Engineer: The target is a bacterial polyketide cyclase: MSIANTWGTSPEERRLSYPCDRLIAHPADSLYRGVTIDASPQTVFRWLCQMGVAPYSYDWIDNCGRKSPRALTPGLEDLVVGQDVMEIFQLADFAYDQHLTLRIKANSRAQRLFGDIAVSYLIVAKGARSCRLLVKLVVQPPPGVWGKLTRSLLPWGDLIMMRRQLLNFKQLAERRGIEGHSHLG

The starting binder is a nanobody, numbered sequentially along its chain: QVQLQESGGGLVQAGGSLRLSCTVSGRIATYYTMGWFRQAAGKGREFVAAMTWALGGTYHTDSVKGRFTISKDSAKNTMYLQMNSLKPEDTAVYYCAHNRYLTLDFSEEMFDNWGQGTQVTVSS

The two are predicted to dock like this:
């Protein structure tokens, strides 16, 4: 498999079952991403919830030039299945501190352009203050010649955007003081 | 809090079989990790087998691979360790362990909740 399909993951991590696997029965492609984050699963999950207000990748590309917030936004941890996430997705399933799973909006222009897509962000603990943030995308591309082009290009396009997103989450989650640290005056 | 209730230990002859059970109760997450560890007299606790509950992955240490099988009954929230072809070196106190998070790190320190242990003795 190319790095565009597997970036940052091990074969063992790619053999896990992901919640998105049950959302698309016969996916044409599976894409895997992973980063190590030296923060608690709870802290990482709080940053995943921030996808409710911004994509955290390249803001000039996928956020209309608006800046993704660098502080946690109150209320985003009150998750509701069906809520909008990152413009083109809806929240399909979640478990607090463990995973967020998204699906591209049905009958949307994005679905016609990119196909049917489900995405799981899965948190695997490595210690009290360290985890692996793993992402699996399962993709059923659109039919025809456009679908063939999408199958060739989407893994690379997604890698570019998602690598930035995961590195931004890593940077934000690893900042000092987020884990309840305080300064005494 | 999670409570662990072990059963099934005892005395068996070498080459025999035994099945250990561990029932999990209390505040149970969907994605958690269960493990079996053992401690022989005068030695540290060592990893035997583990499973990732909702995802269904199973893992065994090399010395028991092919002889021990970890399994579950989801309806009863019970994990099993089927131990076949037992050897005297398998004699130990066997412990059930629980981690509230999904992990692929099966070191002892990753598990916060432990059972009381059940003695398995294999005579030659």
């Amino acid at each position: 498999m190319s790095i565009a399909n597997t970036w940052g993951t091990s074969p063992e991590e790619r053999r896990l079952s992901y919640p998105c696997d049950r959302l698309i029965a016969h996916p044409a492609d599976s894409l895997y991403r992973g980063v190590t984050i030296d923060a608690s699963p709870q802290t990482v999950f709080r940053w995943l919830c921030q996808m409710g207000v911004a994509p955290y990748s390249y803001d000039w590309i996928d956020n209309c030039g608006r800046k993704s917030p660098r502080a946690l936004t109150p209320g985003l941890e009150d998750l509701v299945v069906g809520q909008d996430v990152m413009e083109i997705f809806q929240l399909a399933d979640f478990a607090y501190d463990q995973h967020l799973t998204l699906r591209i909006k049905a009958n949307s222009r994005a679905q016609r352009l990119f196909g049917d897509i489900a995405v799981s962000y899965l948190i695997v603990a490595k210690g009290a203050r360290s985890c692996r943030l793993l992402v699996k995308l399962v993709v059923q591309p659109p039919p025809g010649v456009w679908g063939k082009l999408t199958r060739s290009l989407l893994p690379w396009g997604d890698l570019i955007m998602m690598r930035r997103q995961l590195l931004n989450f890593k940077q934000l989650a690893e900042r000092r003081g987020i884990e309840g640290h305080s300064h005494l005056g | 809090q999670v409570q662990l209730q072990e059963s099934g230990g005892g005395l068996v002859q070498a080459g025999g079989s035994l099945r250990l059970s561990c029932t999990v109760s209390g505040r149970i997450a969907t994605y958690y990790t269960m493990g079996w560890f053992r401690q022989a007299a005068g030695k540290g606790r060592e990893f035997v087998a583990a499973m990732t509950w909702a995802l269904g992955g199973t893992y065994h240490t090399d010395s028991v691979k092919g002889r021990f099988t970890i399994s579950k009954d989801s309806a009863k929230n019970t994990m099993y360790l089927q131990m076949n072809s037992l050897k005297p070196e398998d004699t130990a106190v066997y412990y059930c362990a629980h981690n509230r998070y999904l992990t692929l790190d099966f070191s002892e320190e990753m598990f916060d909740n432990w059972g009381q242990g059940t003695q398995v003795t294999v005579s030659s």

Analyst: All structures and binding outcomes here are computed predictions, not measurements.

Engineer: Would the Y101R mutant bind the target less well than the starting design?

Analyst: Yes, it is predicted to bind less well. Tyr101, in the binder's CDR3 loop, rests against target Pro41 and Ala125, while arginine keeps only Ala125. A flexible, charged chain probably covers this nonpolar patch less well than a ring. The starting design remains our reference.

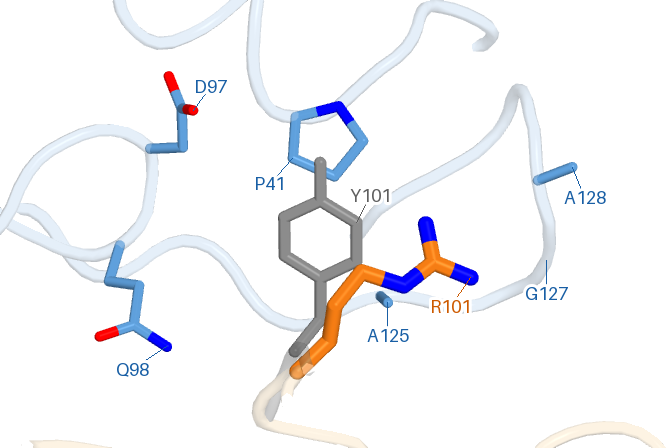
Y101R, with the old side chain gray, the new one orange, and target residues including Pro41 and Ala125 blue. Only one of the repeated predictions is pictured each time, with dashes for its possible hydrogen bonds; the text goes by what most predictions agree on, which may be fewer bonds.

Engineer: Does binding survive Y31H/L104G/M110G intact?

Analyst: No, predicted binding weakens sharply. In the reference, Tyr31 in CDR1 meets target Pro19, Ala95, Gln98 and His99. In CDR3, Leu104 touches target Glu12 and Leu16, and Met110 lies along target Ala125 to Gly127. The mutant has no reliable placement, so lost packing is only a plausible cause.

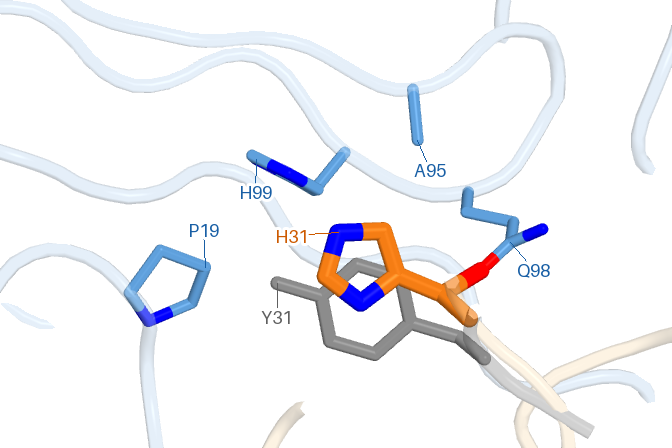
Y31H beside target Pro19, Ala95, Gln98 and His99.

Engineer: How does L55F/Y101L/L104G look for binding?

Analyst: Very poor; modelled binding deteriorates greatly. Leu55 in CDR2 normally touches target Ser17, and the other changes remove the binder's Tyr101 ring and Leu104 side chain. How this mutant would sit is uncertain, and no single change can take the blame.

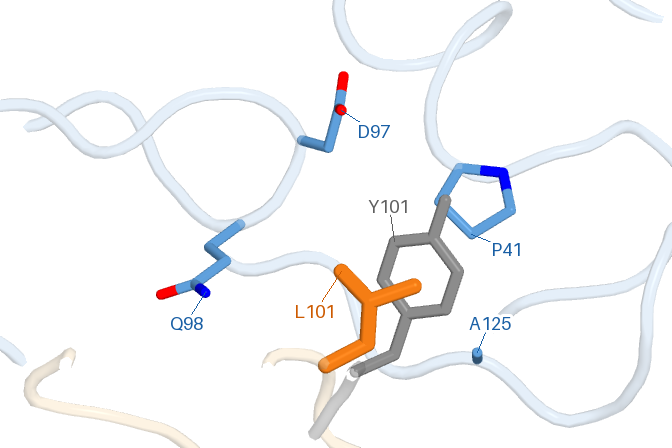
Y101L with target Pro41, Asp97, Gln98 and Ala125.

Engineer: What does L55Y do to binding?

Analyst: Nothing notable; predicted binding holds steady. Tyrosine keeps leucine's contact with target Ser17, reaches Tyr18 and Pro19, and both touches and hydrogen-bonds to Arg22. The wider contact brings no clear benefit, so the reference keeps leucine.

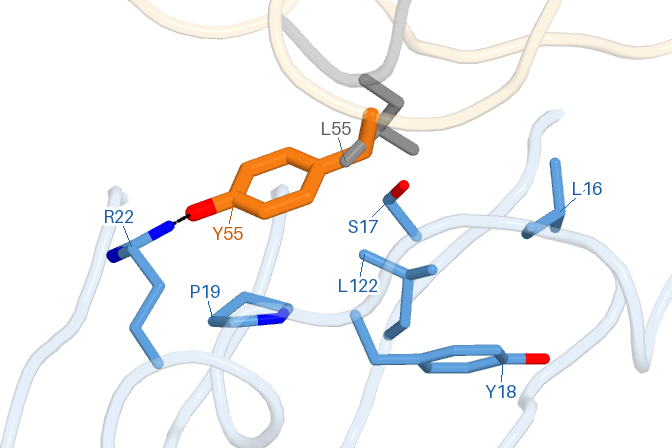
L55Y near target Ser17, Tyr18, Pro19 and Arg22.

Engineer: What happens to binding if we go with L102V?

Analyst: It is predicted to improve. This CDR3 residue keeps its packing against target Val124 and its backbone-to-backbone hydrogen bond with Ala125, but gives up Leu122. Binder Leu55 now reaches target Leu122 and Leu16 and pairs with the Ser17 backbone. The smaller valine may let CDR2 settle closer. This mutant becomes the reference.

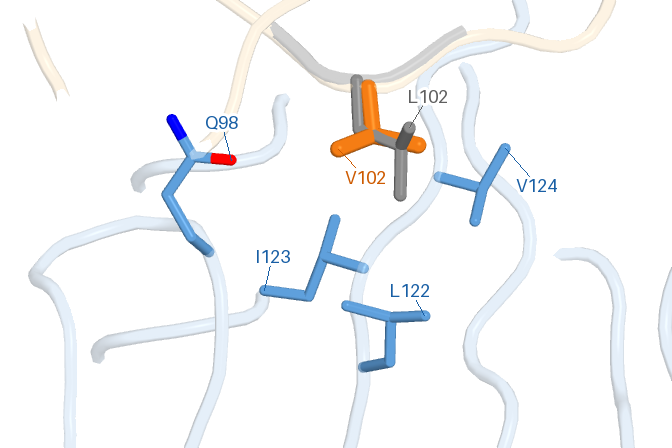
L102V beside target Leu122, Ile123 and Val124.

Engineer: Would the Y31S mutant bind less well than that reference?

Analyst: Yes, far less well in the prediction. Tyrosine spans target Pro19, Ala95, Gln98 and His99, with a hydrogen bond from its backbone to Gln98. Serine retains only the Gln98 packing, and binder Leu55 loses its backbone pairing with target Ser17. Serine seems too small to replace the ring.

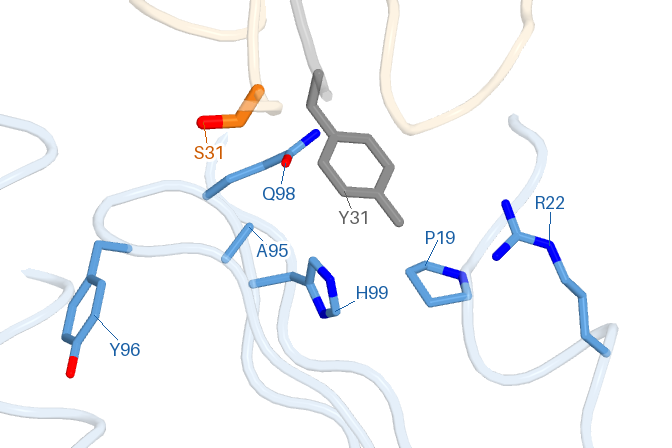
Y31S among target Pro19, Ala95, Gln98 and His99.

Engineer: Does binding survive L104V intact?

Analyst: No, it is expected to weaken greatly. Leu104 lies against target Glu12, Glu13 and Leu16, whereas the valine mutant has no dependable bound arrangement. Both side chains are hydrophobic, which suggests that leucine's reach or shape matters here.

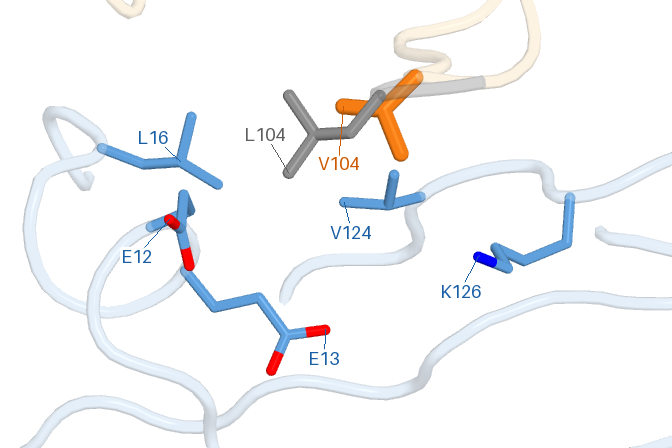
L104V with target Glu12, Glu13, Leu16 and Val124.

Engineer: How does R100Y/Y101Q/M110E look for binding?

Analyst: Poor; computed binding falls steeply. In the reference's CDR3, the Arg100 backbone hydrogen-bonds to target Gln98, Tyr101 touches target Pro41 and Ala125 and bonds to Gln42, and Met110 covers target Ala125 to Gly127. More polar residues at 101 and 110 may sacrifice packing, but the mutant's position is too uncertain to tell.

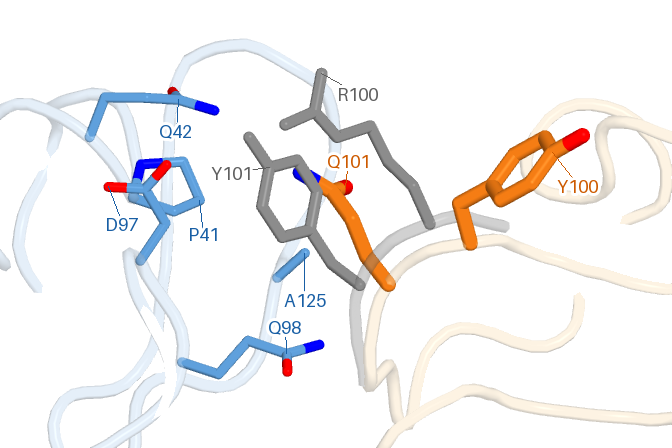
R100Y/Y101Q near target Pro41, Gln42, Gln98 and Ala125.

Engineer: What does G57N do to binding?

Analyst: It strengthens predicted binding. Gly57 in CDR2 has no lasting target contact. Asparagine hydrogen-bonds to the backbones of target Arg15 and Ser17 and rests against Leu16, so its amide appears well matched to this stretch of main chain. Binder Leu55 lets go of target Leu16, and its backbone now bonds to the Ser17 side chain instead of the backbone. G57N joins the reference.

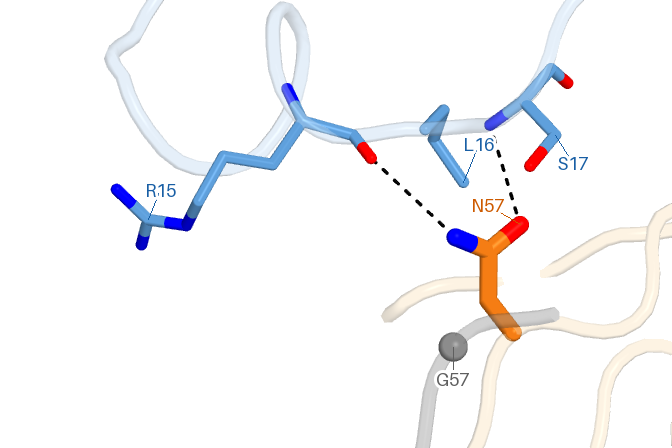
G57N beside target Arg15, Leu16 and Ser17.

Engineer: What happens to binding if we go with Y31K/L55Y/R100Y?

Analyst: It gets much weaker in the prediction. The reference's Tyr31 hydrogen-bonds to target Arg22 and His99, while the Leu55 and Arg100 backbones bond to target Ser17 and Gln98, respectively. No trustworthy complex emerges for the mutant. Losing the Tyr31 ring could contribute, given Y31S, but the three changes aren't separated.

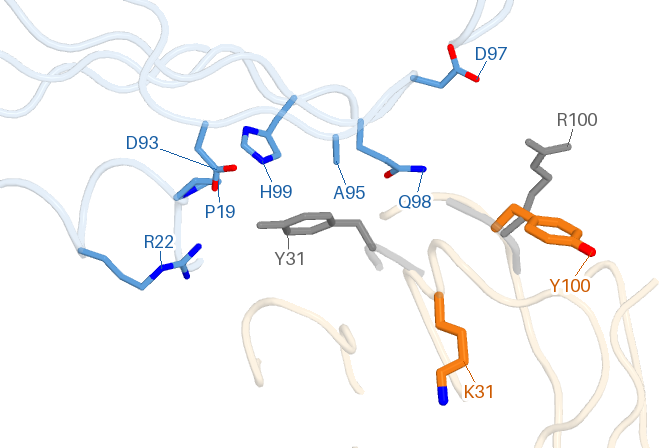
Y31K/R100Y laid onto the earlier design's pose, with target Arg22, Ala95, Gln98 and His99.

Engineer: Would the L55T mutant bind less well than the reference?

Analyst: Yes, it is modelled to bind far less well. Threonine preserves both the packing and the hydrogen bond with target Ser17, but loses Pro19. The shorter, more polar side chain probably cannot supply leucine's hydrophobic contact with that ring.

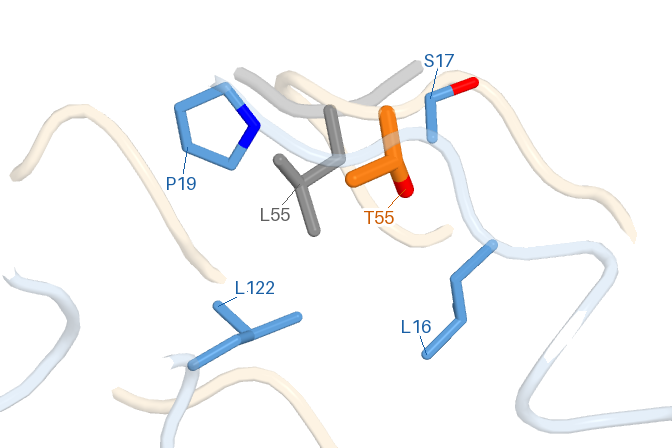
L55T with target Leu16, Ser17, Pro19 and Leu122.

Engineer: Does binding survive L55F intact?

Analyst: No, predicted binding drops sharply. Phenylalanine touches target Ser17 and Pro19 and adds Tyr18, but the hydrogen bond from its backbone to Ser17 is gone, although binder Asn57 gains one to that serine. The ring may shift CDR2 unfavorably. Tyrosine is tolerated in the starting design, so bulk alone isn't the explanation; its bond to target Arg22 or the different background may matter.

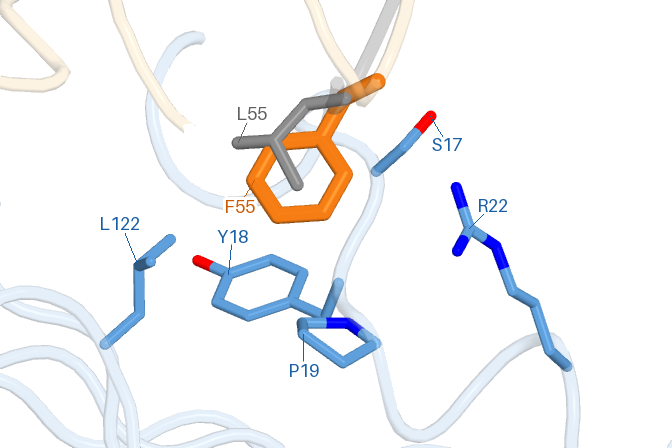
L55F near target Ser17, Tyr18, Pro19 and Arg22.

Engineer: How does T30S/Y32P/M34L look for binding?

Analyst: Promising: computed binding improves. None of these CDR1 positions holds a steady target contact beforehand, and afterward only Ser30 grazes target Ala95 and Gln98. Binder Tyr101 also gains packing against target Gln98. The contacts explain little, though a change in loop shape is possible. All three changes enter the reference together.

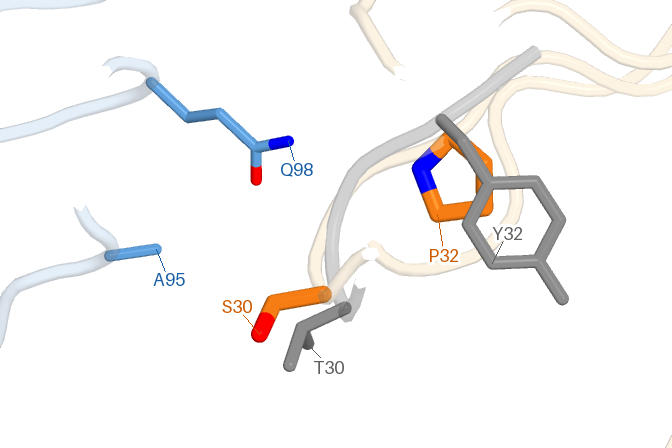
T30S/Y32P with target Ala95 and Gln98.

Engineer: What does N57T do to binding?

Analyst: It greatly weakens predicted binding. Threonine still touches target Leu16 and bonds to the Ser17 backbone, even adding a bond to its side chain, but loses the Arg15 backbone. Asparagine's longer reach may be what bridges the two backbone sites.

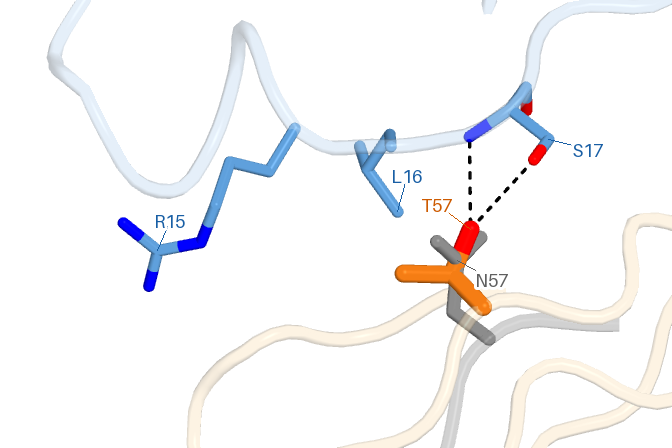
N57T beside target Arg15, Leu16 and Ser17.

Engineer: What happens to binding if we go with A29H/R100H/D105E?

Analyst: It is expected to get weaker. Position 29 in CDR1 still only brushes target Gln98, and His100 keeps arginine's backbone hydrogen bond to that residue. In CDR3, Glu105 forms a salt bridge with target Lys126, which aspartate hardly reaches. These contacts don't account for the decline.

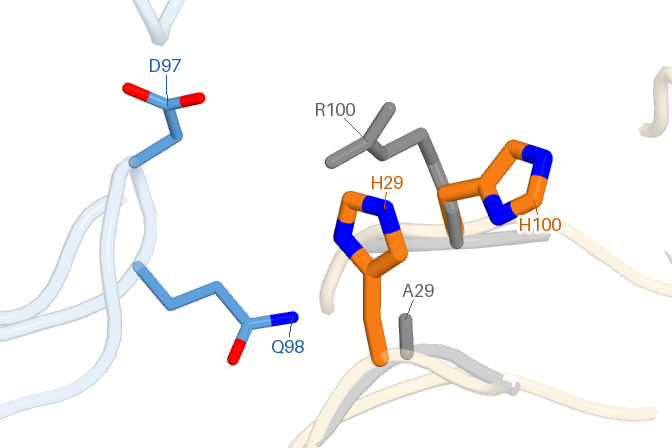
A29H/R100H near target Asp97 and Gln98.

Engineer: Would the T103I mutant bind less well than the reference?

Analyst: No, it is predicted to bind better. Thr103 in CDR3 hydrogen-bonds to the backbone of target Ala125, and isoleucine packs against that residue instead. Binder Leu104 gains target Val124, while binder Met110 loses target Ala125 and Gly127. Nonpolar packing on this strand may be worth more than the hydroxyl's bond. T103I is carried into the reference.

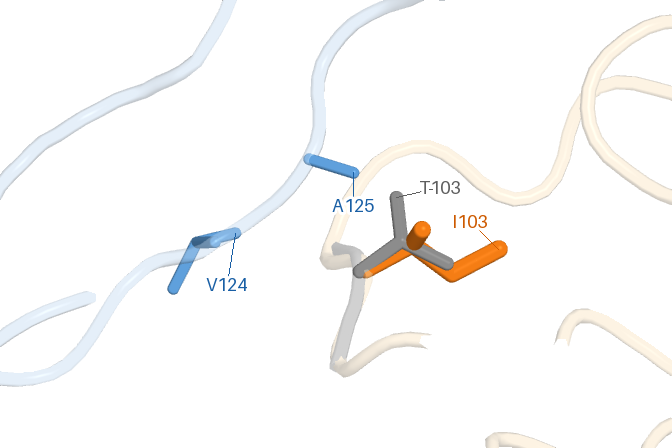
T103I with target Val124 and Ala125.

Engineer: Does binding survive L55W/N57D/Y101G intact?

Analyst: No, modelled binding weakens severely. Trp55 spreads across target Ser17, Tyr18, Pro19 and Arg22 but lacks leucine's backbone bond to Ser17. Asp57 bonds to target Ser17 while losing Arg15 and Leu16. Gly101 gives up target Pro41 and Ala125 and scarcely meets Gln98. Any of these losses could contribute.

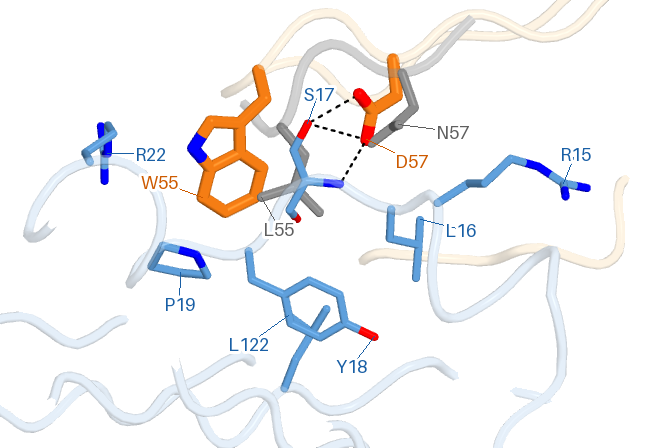
L55W/N57D among target Arg15, Leu16, Ser17, Tyr18, Pro19 and Arg22.

Engineer: How does I103F/M110L/D112Y look for binding?

Analyst: Poor; predicted binding deteriorates by a large margin. Within CDR3, Phe103 touches target Ala125 as isoleucine does, Leu110 loses methionine's contact with target Lys126, and position 112 has no stable contact either way. Binder Tyr101 also loses target Gln98. The loop may fit less well, but the responsible change is unclear.

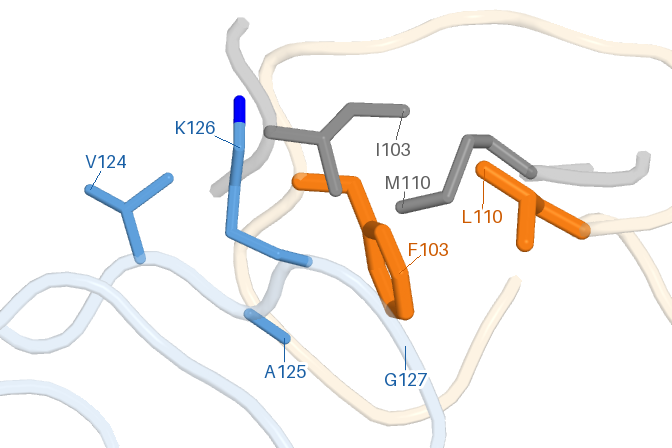
I103F/M110L beside target Val124, Ala125, Lys126 and Gly127.

Engineer: Which design comes out best overall?

Analyst: The reference carrying T30S/Y32P/M34L/G57N/L102V/T103I. It is predicted to bind far better than the start, and its interface is modelled with confidence. Its sequence is: QVQLQESGGGLVQAGGSLRLSCTVSGRIASYPTLGWFRQAAGKGREFVAAMTWALGNTYHTDSVKGRFTISKDSAKNTMYLQMNSLKPEDTAVYYCAHNRYVILDFSEEMFDNWGQGTQVTVSS

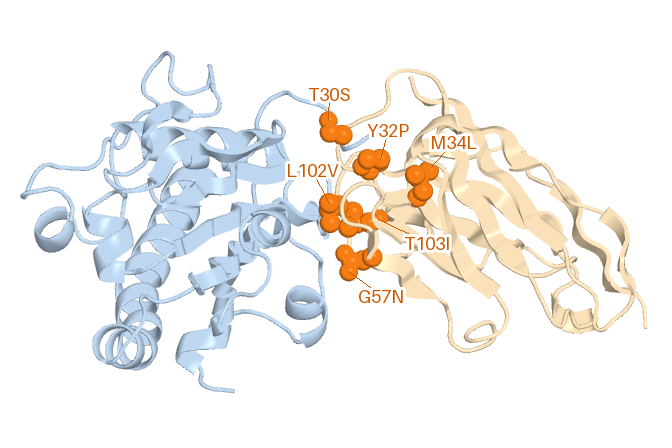
The whole final complex, with the target pale blue, the binder pale orange, and side chains that differ from the start as orange spheres.

Engineer: What does this target want from a binder?

Analyst: The predictions favor a hydrophobic CDR3 along the target strand at Val124 and Ala125, with compact Val102 pairing backbone to backbone and Ile103 packing beside it. Binder Leu104 reaches target Glu12, Glu13, Leu16 and Val124, and binder Met110 touches target Lys126. They also favor two binder tyrosines: Tyr31 against target Ala95, Gln98 and His99, and Tyr101 against target Pro41, Gln98 and Ala125. The binder's Arg100 backbone adds a hydrogen bond to that same glutamine.

In CDR2, the preference is for leucine at 55, against target Ser17 and Pro19, and an asparagine amide at 57, bridging the target's Arg15 and Ser17 backbones. The CDR1 combination of Ser30, Pro32 and Leu34 is favored as a set.

The predictions argue against shrinking binder Tyr31 or Leu104, putting arginine at 101, threonine at 55 or 57, or phenylalanine at 55. Extra contacts alone are a poor guide, since larger rings at 55 touch more of the target without giving any mutant better predicted binding.